The target is the Trm112p-like protein from Tubulinosematidae: MKPFLLQILRCNNCKKHSSLKLFPKKINKTEYEIDKLKLMPSKELIEELNETFQKFEGYVVPHSEIDSINEESLSLIKLLFCNEVEEGELKCRECDEVYFINEGIPSFIKNK

The starting binder is a nanobody (VHH): EVQLVESGGGLVQAGGSLRLSCVASGITVGSAILAWYRQPPGNERDWVATIYERRTIYADSVKGRFTVSRDNAKNTLYLQMNSLEPEDTATYYCWDYFNNIWGQGTLVTVSS

Backbone model:
């Protein structure tokens, strides 16, 4: 799973926006060739992902760059596309539902 | 410059199947990050599936019933919808992440 998907994915249970938090167990640093974003993350998401990937020696946006970040910032592009999460979890902040990431693919199990 | 055109919507009986097409221009479908969304009548646009690289991720409500594929020769993204139910009634959109461009949509109506 690449972190940019957090901008797209919603909790399958409560459907709340920006509700999923990423908890990696295993990552790989990968390469990805893009030069520009059109869908910008919030500053809050950037800071959360920095804290998360710092623990794995992953790509982060340097603190000095956060206030000047834009759609062409290489550090942001690497944060979102080059931190591949192979195993881990997504947890909804609103309803506490947990979804598992296996082999880079999140699974959204529907409860009856 | 970048344009997405959906087609293949229509009226179908419950339990039936339908294949939607999204023809792209100004981008290469094989290297893009593309998604299907749907908007049920009177409701918000809801995420259906995302395809990027060799991975496809599905919303739980459609997993096992819907399949996303690409045809690089036709520069076209497909959504194969099987075991359709009335709750699948919506206008279906394709979306390009990098350019933040939406198609105009194609209406799918599933009758009971």
């Amino acid at each position: 799973m690449k972190p940019f998907l957090l901008q797209i994915l919603r909790c399958n249970n409560c459907k709340k926006h920006s509700s999923l938090k990423l908890f990696p167990k295993k990552i790989n640093k990968t390469e990805y060739e893009i030069d520009k974003l059109k869908l910008m993350p919030s500053k809050e998401l950037i800071e959360e992902l920095n804290e998360t990937f710092q623990k794995f020696e992953g790509y982060v946006v340097p603190h000095s760059e956060i206030d000047s970040i834009n759609e062409e910032s290489l550090s942001l592009i690497k944060l979102l596309f080059c931190n591949e999460v192979e195993e881990g979890e997504l947890k909804c902040r609103e309803c506490d539902e947990v979804y598992f990431i296996n082999e880079g693919i999140p699974s959204f199990i529907k409860n009856k | 410059e970048v344009q997405l055109v959906e087609s293949g919507g229509g009226l179908v009986q419950a339990g039936g199947s339908l294949r939607l097409s999204c023809v792209a221009s100004g981008i290469t479908v094989g290297s893009a990050i593309l998604a299907w969304y749907r908007q049920p009548p009177g409701n918000e646009r809801d995420w259906v599936a995302t395809i990027y690289e060799r991975r496809t991720i599905y919303a739980d409500s459609v997993k096992g019933r819907f399949t996303v594929s690409r045809d690089n020769a036709k520069n076209t993204l497909y959504l194969q919808m099987n075991s359709l139910e009335p709750e699948d009634t919506a206008t279906y959109y394709c979306w390009d992440y990098f350019n933040n461009i939406w198609g105009q949509g194609t209406l799918v109506t599933v009758s009971s």

The site centres on a hydrophobic patch of the target, formed by helical Phe4, Leu5, Ile8 and Phe81 and by loop residues including Leu9, Ile34 and Leu39. The target's Lys2 and Glu84 add charge. Numbering is sequential along each chain and follows no antibody scheme. All structures and effects are computed, and none is confirmed by experiment. Each variant is compared with its parent, the best design up to that point.

## Variant 1: position 50

Introduced into the starting design, aspartate in place of Thr50 produces a large predicted loss in binding. In the parent, this CDR2 threonine rests against the target's Leu5. The variant has no reliable pose, plausibly because a carboxylate is costly to bury beside a hydrocarbon side chain.

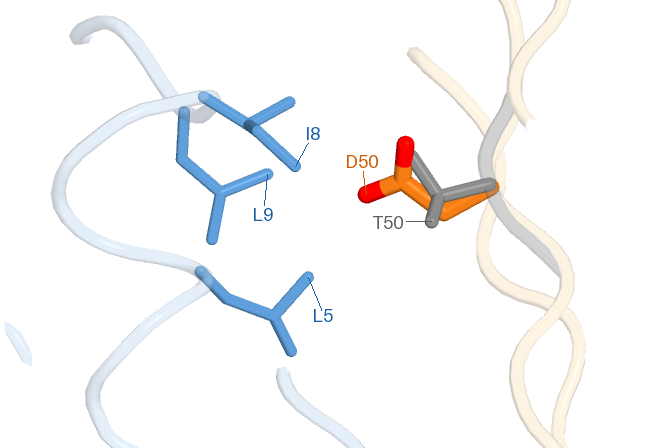
Aspartate in place of Thr50, overlaid on the parent's pose near target Leu5, Ile8 and Leu9, with the old side chain gray, the new one orange and target residues blue. In every panel, a dashed line is a polar contact in that particular model; the text counts only contacts that most of the models share.

## Variant 2: positions 50 and 97

With asparagine in place of Thr50 and glutamate in place of Tyr97, modelled binding is greatly diminished. Tyr97, in CDR3, lies against the target's Phe4, Ile8, Leu39 and Phe81 and hydrogen-bonds to its Gln7. No dependable pose emerges. Both substitutions add polarity at hydrophobic contacts, so either could be responsible.

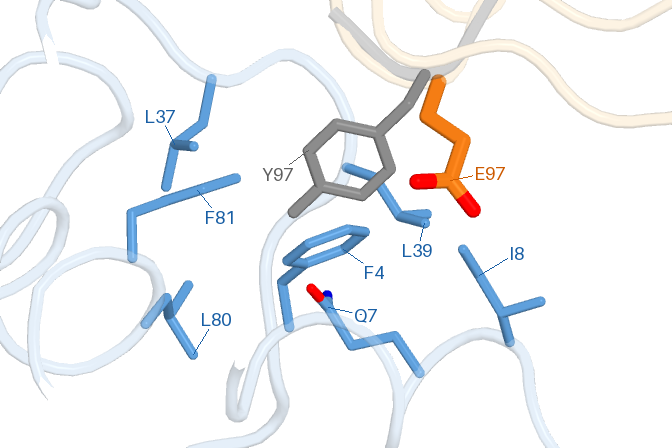
Glutamate in place of Tyr97, overlaid on the parent's pose near target Phe4, Gln7, Ile8, Leu39 and Phe81.

## Variant 3: positions 97 and 98

The model suggests that valine in place of Tyr97, with tyrosine in place of Phe98, leaves affinity far lower than before. The parent's Phe98 contacts the target's Tyr32, Ile34 and Phe81. The variant cannot be placed with confidence. Valine lacks the reach and hydroxyl of Tyr97, a likely cost, though it is not tested alone.

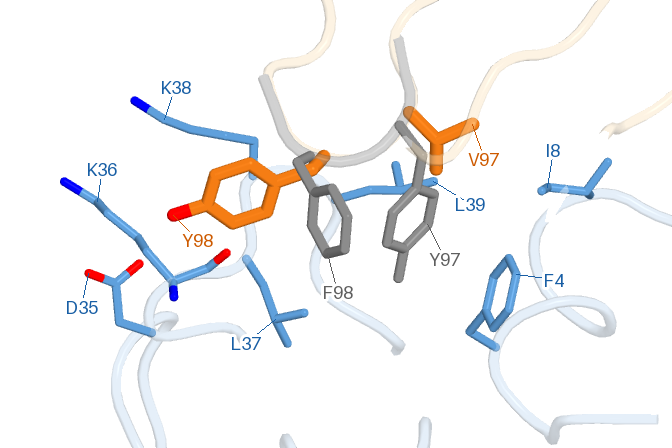
Valine in place of Tyr97 and tyrosine in place of Phe98, overlaid on the parent's pose near target Phe4, Ile8, Leu37 and Leu39.

## Variant 4: positions 95 and 97

Valine in place of Trp95, together with isoleucine in place of Tyr97, sharply weakens predicted affinity. Trp95, also in CDR3, covers the target's Ile8 and Leu39. The variant's pose is uncertain. Both new side chains are nonpolar but smaller, which suggests that hydrophobicity alone cannot replace the two aromatic residues.

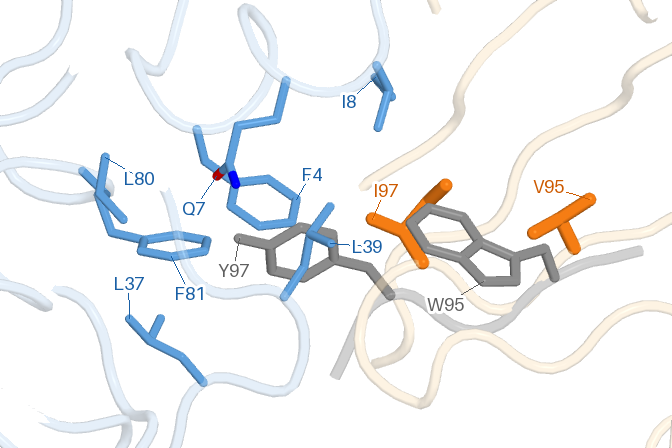
Valine in place of Trp95 and isoleucine in place of Tyr97, with target Phe4, Gln7, Ile8, Leu39 and Phe81.

## Variant 5: positions 33, 53 and 97

With leucine in place of Ile33, valine in place of Glu53 and histidine in place of Tyr97, the binder is expected to bind much more loosely. In the parent, Ile33 of CDR1 meets the target's Phe4 and Phe81, while Glu53 of CDR2 forms a salt bridge with its Lys2. Valine cannot form that bridge, and histidine is shorter and more polar than tyrosine. No credible pose results, and the causes cannot be separated.

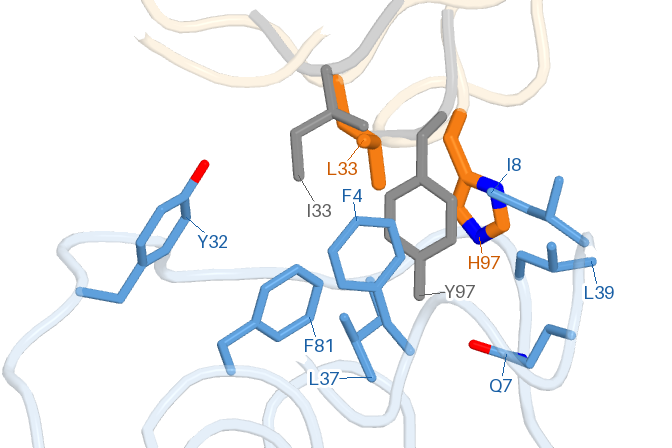
Leucine in place of Ile33 and histidine in place of Tyr97, overlaid on the parent's pose near target Phe4, Gln7, Tyr32 and Phe81.

## Variant 6: positions 33 and 55

Introduced into the parent, tyrosines in place of Ile33 and Arg55 produce a predicted gain in binding. Tyr33 keeps the contacts with the target's Phe4 and Phe81. In CDR2, position 55 trades a salt bridge with the target's Glu84 for packing against its Ile105, and the binder's Glu53 loses touch with target Tyr32. The new nonpolar contact may outweigh the ion pair, but neither substitution is isolated. This variant becomes the parent.

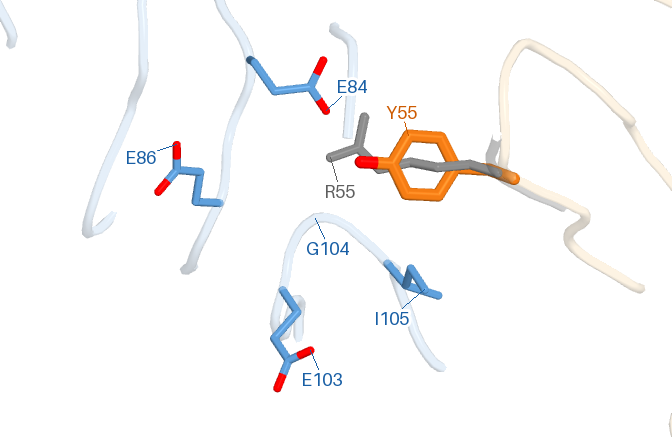
Tyrosine in place of Arg55, with target Glu84, Glu103, Gly104 and Ile105.

## Variant 7: position 98

With glutamine in place of Phe98, modelled binding is enhanced. Glutamine retains the contact with the target's Ile34 and a backbone-to-backbone hydrogen bond with its Lys38, but no longer reaches its Phe81. These contacts do not explain the gain, although they suggest that a ring is unnecessary here. Gln98 is carried forward.

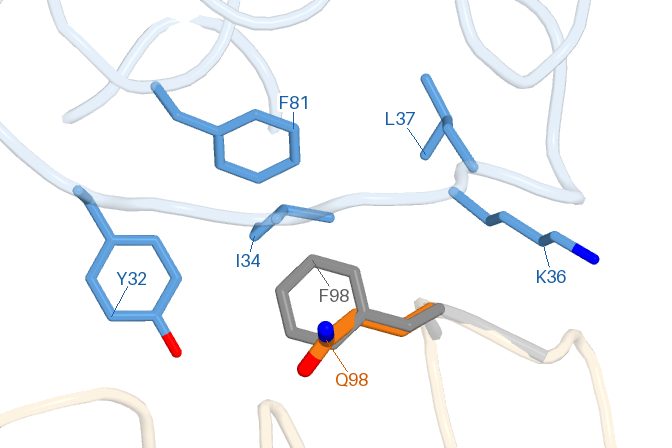
Glutamine in place of Phe98, with target Tyr32, Ile34, Leu37 and Phe81.

## Variant 8: positions 33, 50 and 100

The model suggests that isoleucine in place of Tyr33, valine in place of Thr50 and leucine in place of Asn100 leave affinity higher than before. The restored Ile33 keeps the target's Phe4 and Phe81 and exchanges its Ile34 for Tyr32. Val50 sits against target Leu5 and Ile8, and Leu100 of CDR3 against target Lys38 and Leu39, where the polar originals made only glancing contact.

Elsewhere, the target's Arg10 gains a salt bridge with framework Glu44 and contacts with framework Asp46 and Trp47, while the binder's Gln98 loses its backbone hydrogen bond. Fuller nonpolar packing is a reasonable explanation, though no single substitution can be credited. All three are retained.

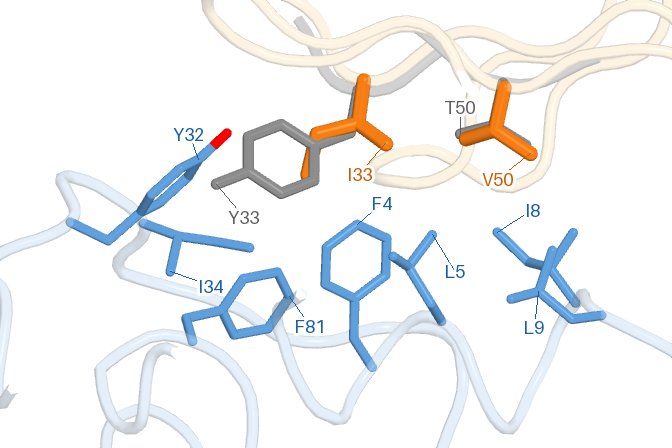
Isoleucine in place of Tyr33 and valine in place of Thr50, with target Phe4, Leu5, Ile8, Tyr32 and Phe81.

## Variant 9: position 99

Phenylalanine in place of Asn99 leaves predicted affinity essentially as it is. Either side chain only grazes the target's Lys38, so the ring appears to find little surface to cover. The binder's Tyr97 loses a contact with target Leu37. The parent is kept.

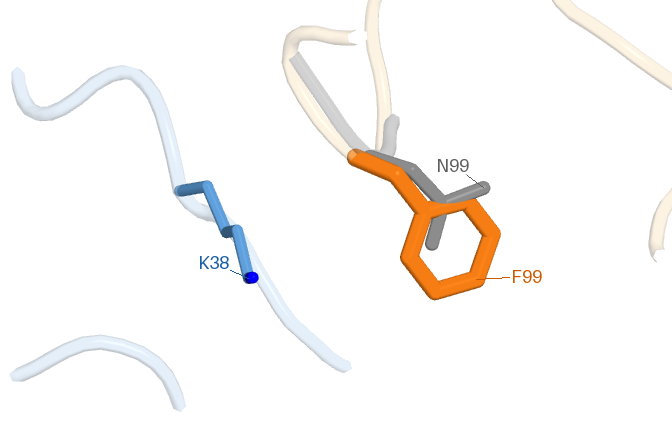
Phenylalanine in place of Asn99, with target Lys38.

## Variant 10: position 95

With valine in place of Trp95, now as the sole substitution, the binder is predicted to bind far more loosely. The indole spans the target's Ile8 and Leu39, whereas valine makes no lasting target contact. The binder's Trp47, Val50 and Tyr52 also lose target Arg10, Ile8 and Phe4, respectively. The bulk of tryptophan therefore seems to support the surrounding interface as well.

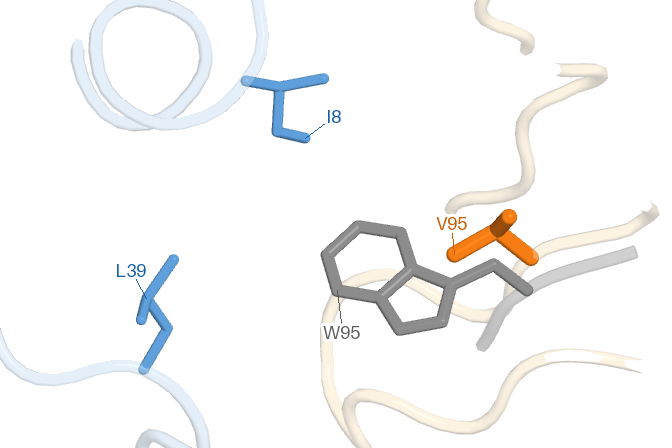
Valine in place of Trp95, with target Ile8 and Leu39.

## Variant 11: positions 50 and 57

Introduced into the parent, isoleucine in place of Val50 and phenylalanine in place of Ile57 produce a large computed loss in binding. Phe57, in CDR2, still meets the target's Leu5 and Pro106, but position 50 keeps only Leu5 and loses Ile8. The binder's Ile33 separates from target Phe81, and its Trp47 from target Ile8 and Arg10. Two enlarged side chains around Leu5 may crowd the surfaces apart.

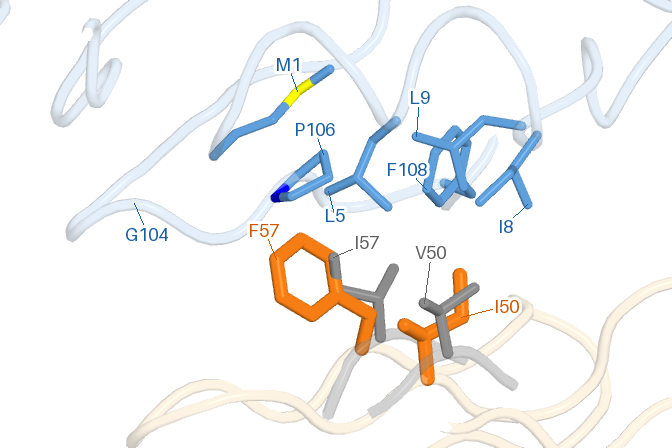
Isoleucine in place of Val50 and phenylalanine in place of Ile57, with target Leu5, Ile8, Leu9 and Pro106.

## Variant 12: position 97

With leucine in place of Tyr97, predicted binding is strongly diminished. Leucine still touches the target's Phe4, Ile8 and Leu39, but loses Gln7, Leu37 and Phe81, including the hydrogen bond to Gln7. This single substitution shows that the model depends on the tyrosine, probably for its reach, its hydroxyl or both.

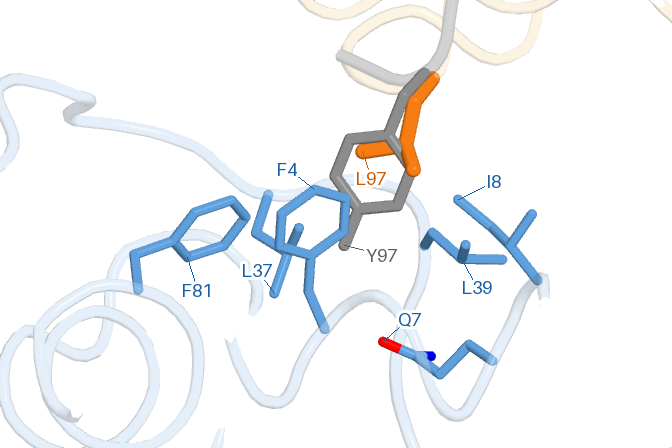
Leucine in place of Tyr97, with target Phe4, Gln7, Ile8, Leu37, Leu39 and Phe81.

## Variant 13: positions 57, 98 and 100

The model suggests that arginine in place of Ile57, aspartate in place of Gln98 and methionine in place of Leu100 leave affinity much lower than before. No trustworthy pose is obtained. Arginine brings charge to a position that faces the target's nonpolar Leu5 and Pro106, but changes at the contacts with its Ile34, Lys38 and Leu39 may also contribute.

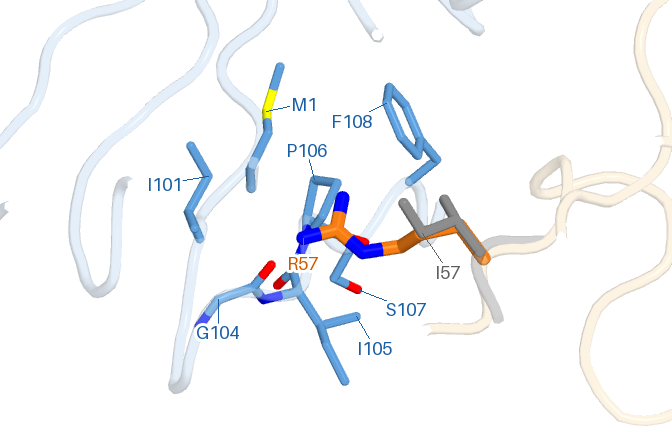
Arginine in place of Ile57, overlaid on the parent's pose near target Met1, Ile105, Pro106 and Phe108.

## Variant 14: positions 50 and 98

Isoleucine in place of Val50, with glutamate in place of Gln98, leaves modelled affinity about the same. Here Ile50 holds both Leu5 and Ile8 of the target, and Glu98 keeps its Ile34. The binder's Tyr55 gains target Glu84 and Gly104, while its Trp47 loses Arg10 and its Tyr97 loses packing against Gln7. Isoleucine can thus be accommodated, which points to Phe57, or the pairing, as the difficulty in variant 11. Neither substitution is adopted.

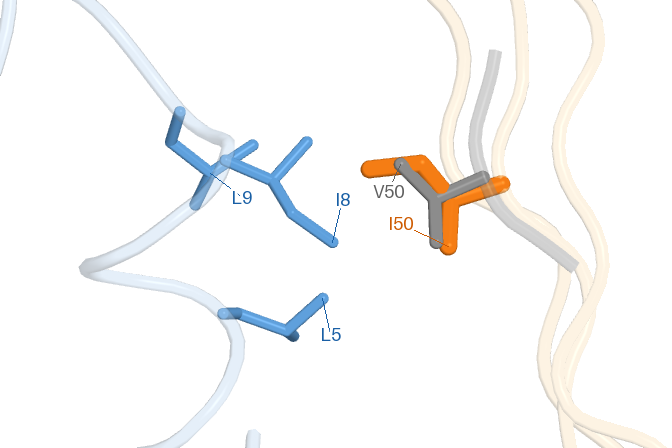
Isoleucine in place of Val50, with target Leu5, Ile8 and Leu9.

## Variant 15: position 33

With valine in place of Ile33, the binder is expected to bind much as before. The shorter side chain keeps the target's Phe4 but gives up Tyr32 and Phe81, so those contacts seem to contribute little from this position. The parent retains Ile33.

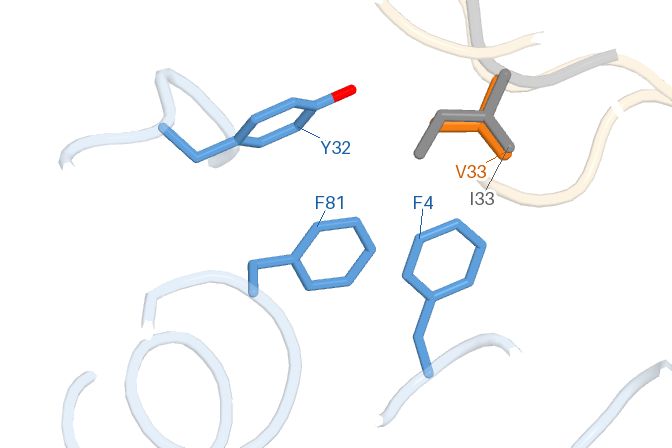
Valine in place of Ile33, with target Phe4, Tyr32 and Phe81.

## Variant 16: position 57

Introduced into the parent, leucine in place of Ile57 produces no clear change in predicted binding. Leucine keeps the target's Leu5 and Pro106 and adds Leu9, while the binder's Trp47 loses target Arg10. Aliphatic side chains of this size appear interchangeable here, and Ile57 stays.

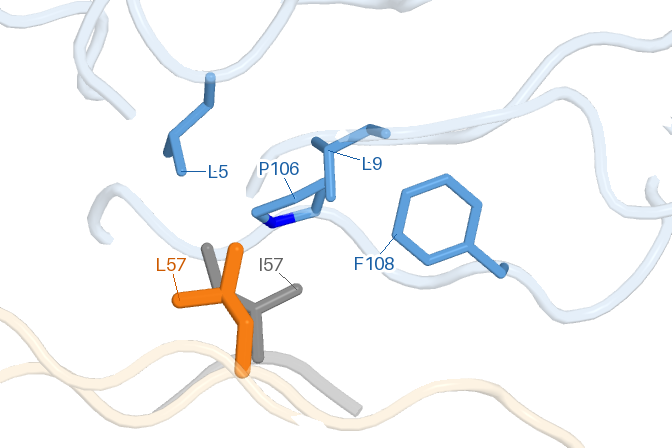
Leucine in place of Ile57, with target Leu5, Leu9, Pro106 and Phe108.

## Final design

The best design overall is variant 8: EVQLVESGGGLVQAGGSLRLSCVASGITVGSAILAWYRQPPGNERDWVAVIYERYTIYADSVKGRFTVSRDNAKNTLYLQMNSLEPEDTATYYCWDYQNLIWGQGTLVTVSS

It differs from the start by Val50, Tyr55, Gln98 and Leu100. Its predicted binding is far better, and its interface is modelled with confidence.

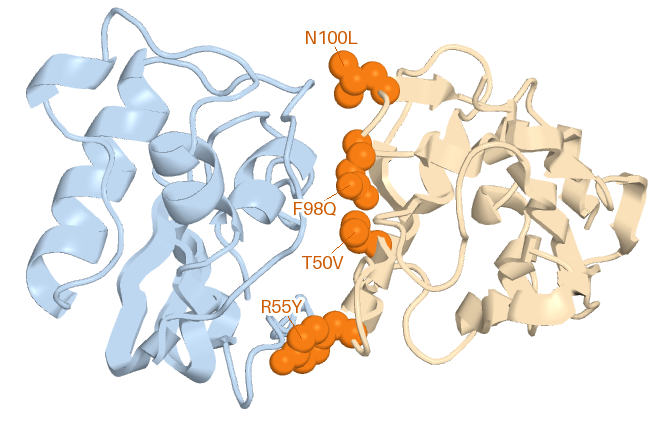
The final complex, with the target pale blue, the binder pale orange and the side chains that differ from the start as orange spheres.

## What the predictions favor

The predictions favor large aromatic residues in CDR3 against the target's hydrophobic patch. Trp95 covers target Ile8 and Leu39, and Tyr97 reaches from Phe4 to Phe81 while hydrogen-bonding to Gln7. Around them, the favored residues are aliphatic: valine or isoleucine at binder positions 33 and 50, and isoleucine or leucine at 57. Tyr55 against target Ile105 and Leu100 against target Lys38 and Leu39 both belong to improved combinations, though neither is tested alone. Position 98 does better with glutamine than phenylalanine, and position 99 appears permissive.

The final model also uses binder Trp47 against target Ile8, Leu9 and Phe108, and Tyr52 against Phe4 and Leu5. Salt bridges join binder Glu53 to target Lys2, and binder Glu44 and Asp46 to target Arg10. The individual value of these contacts is untested.

The predictions argue against shrinking Trp95, replacing Tyr97 or placing aspartate at position 50. On weaker evidence from combined substitutions, they also discourage a bulky ring or a charge at position 57.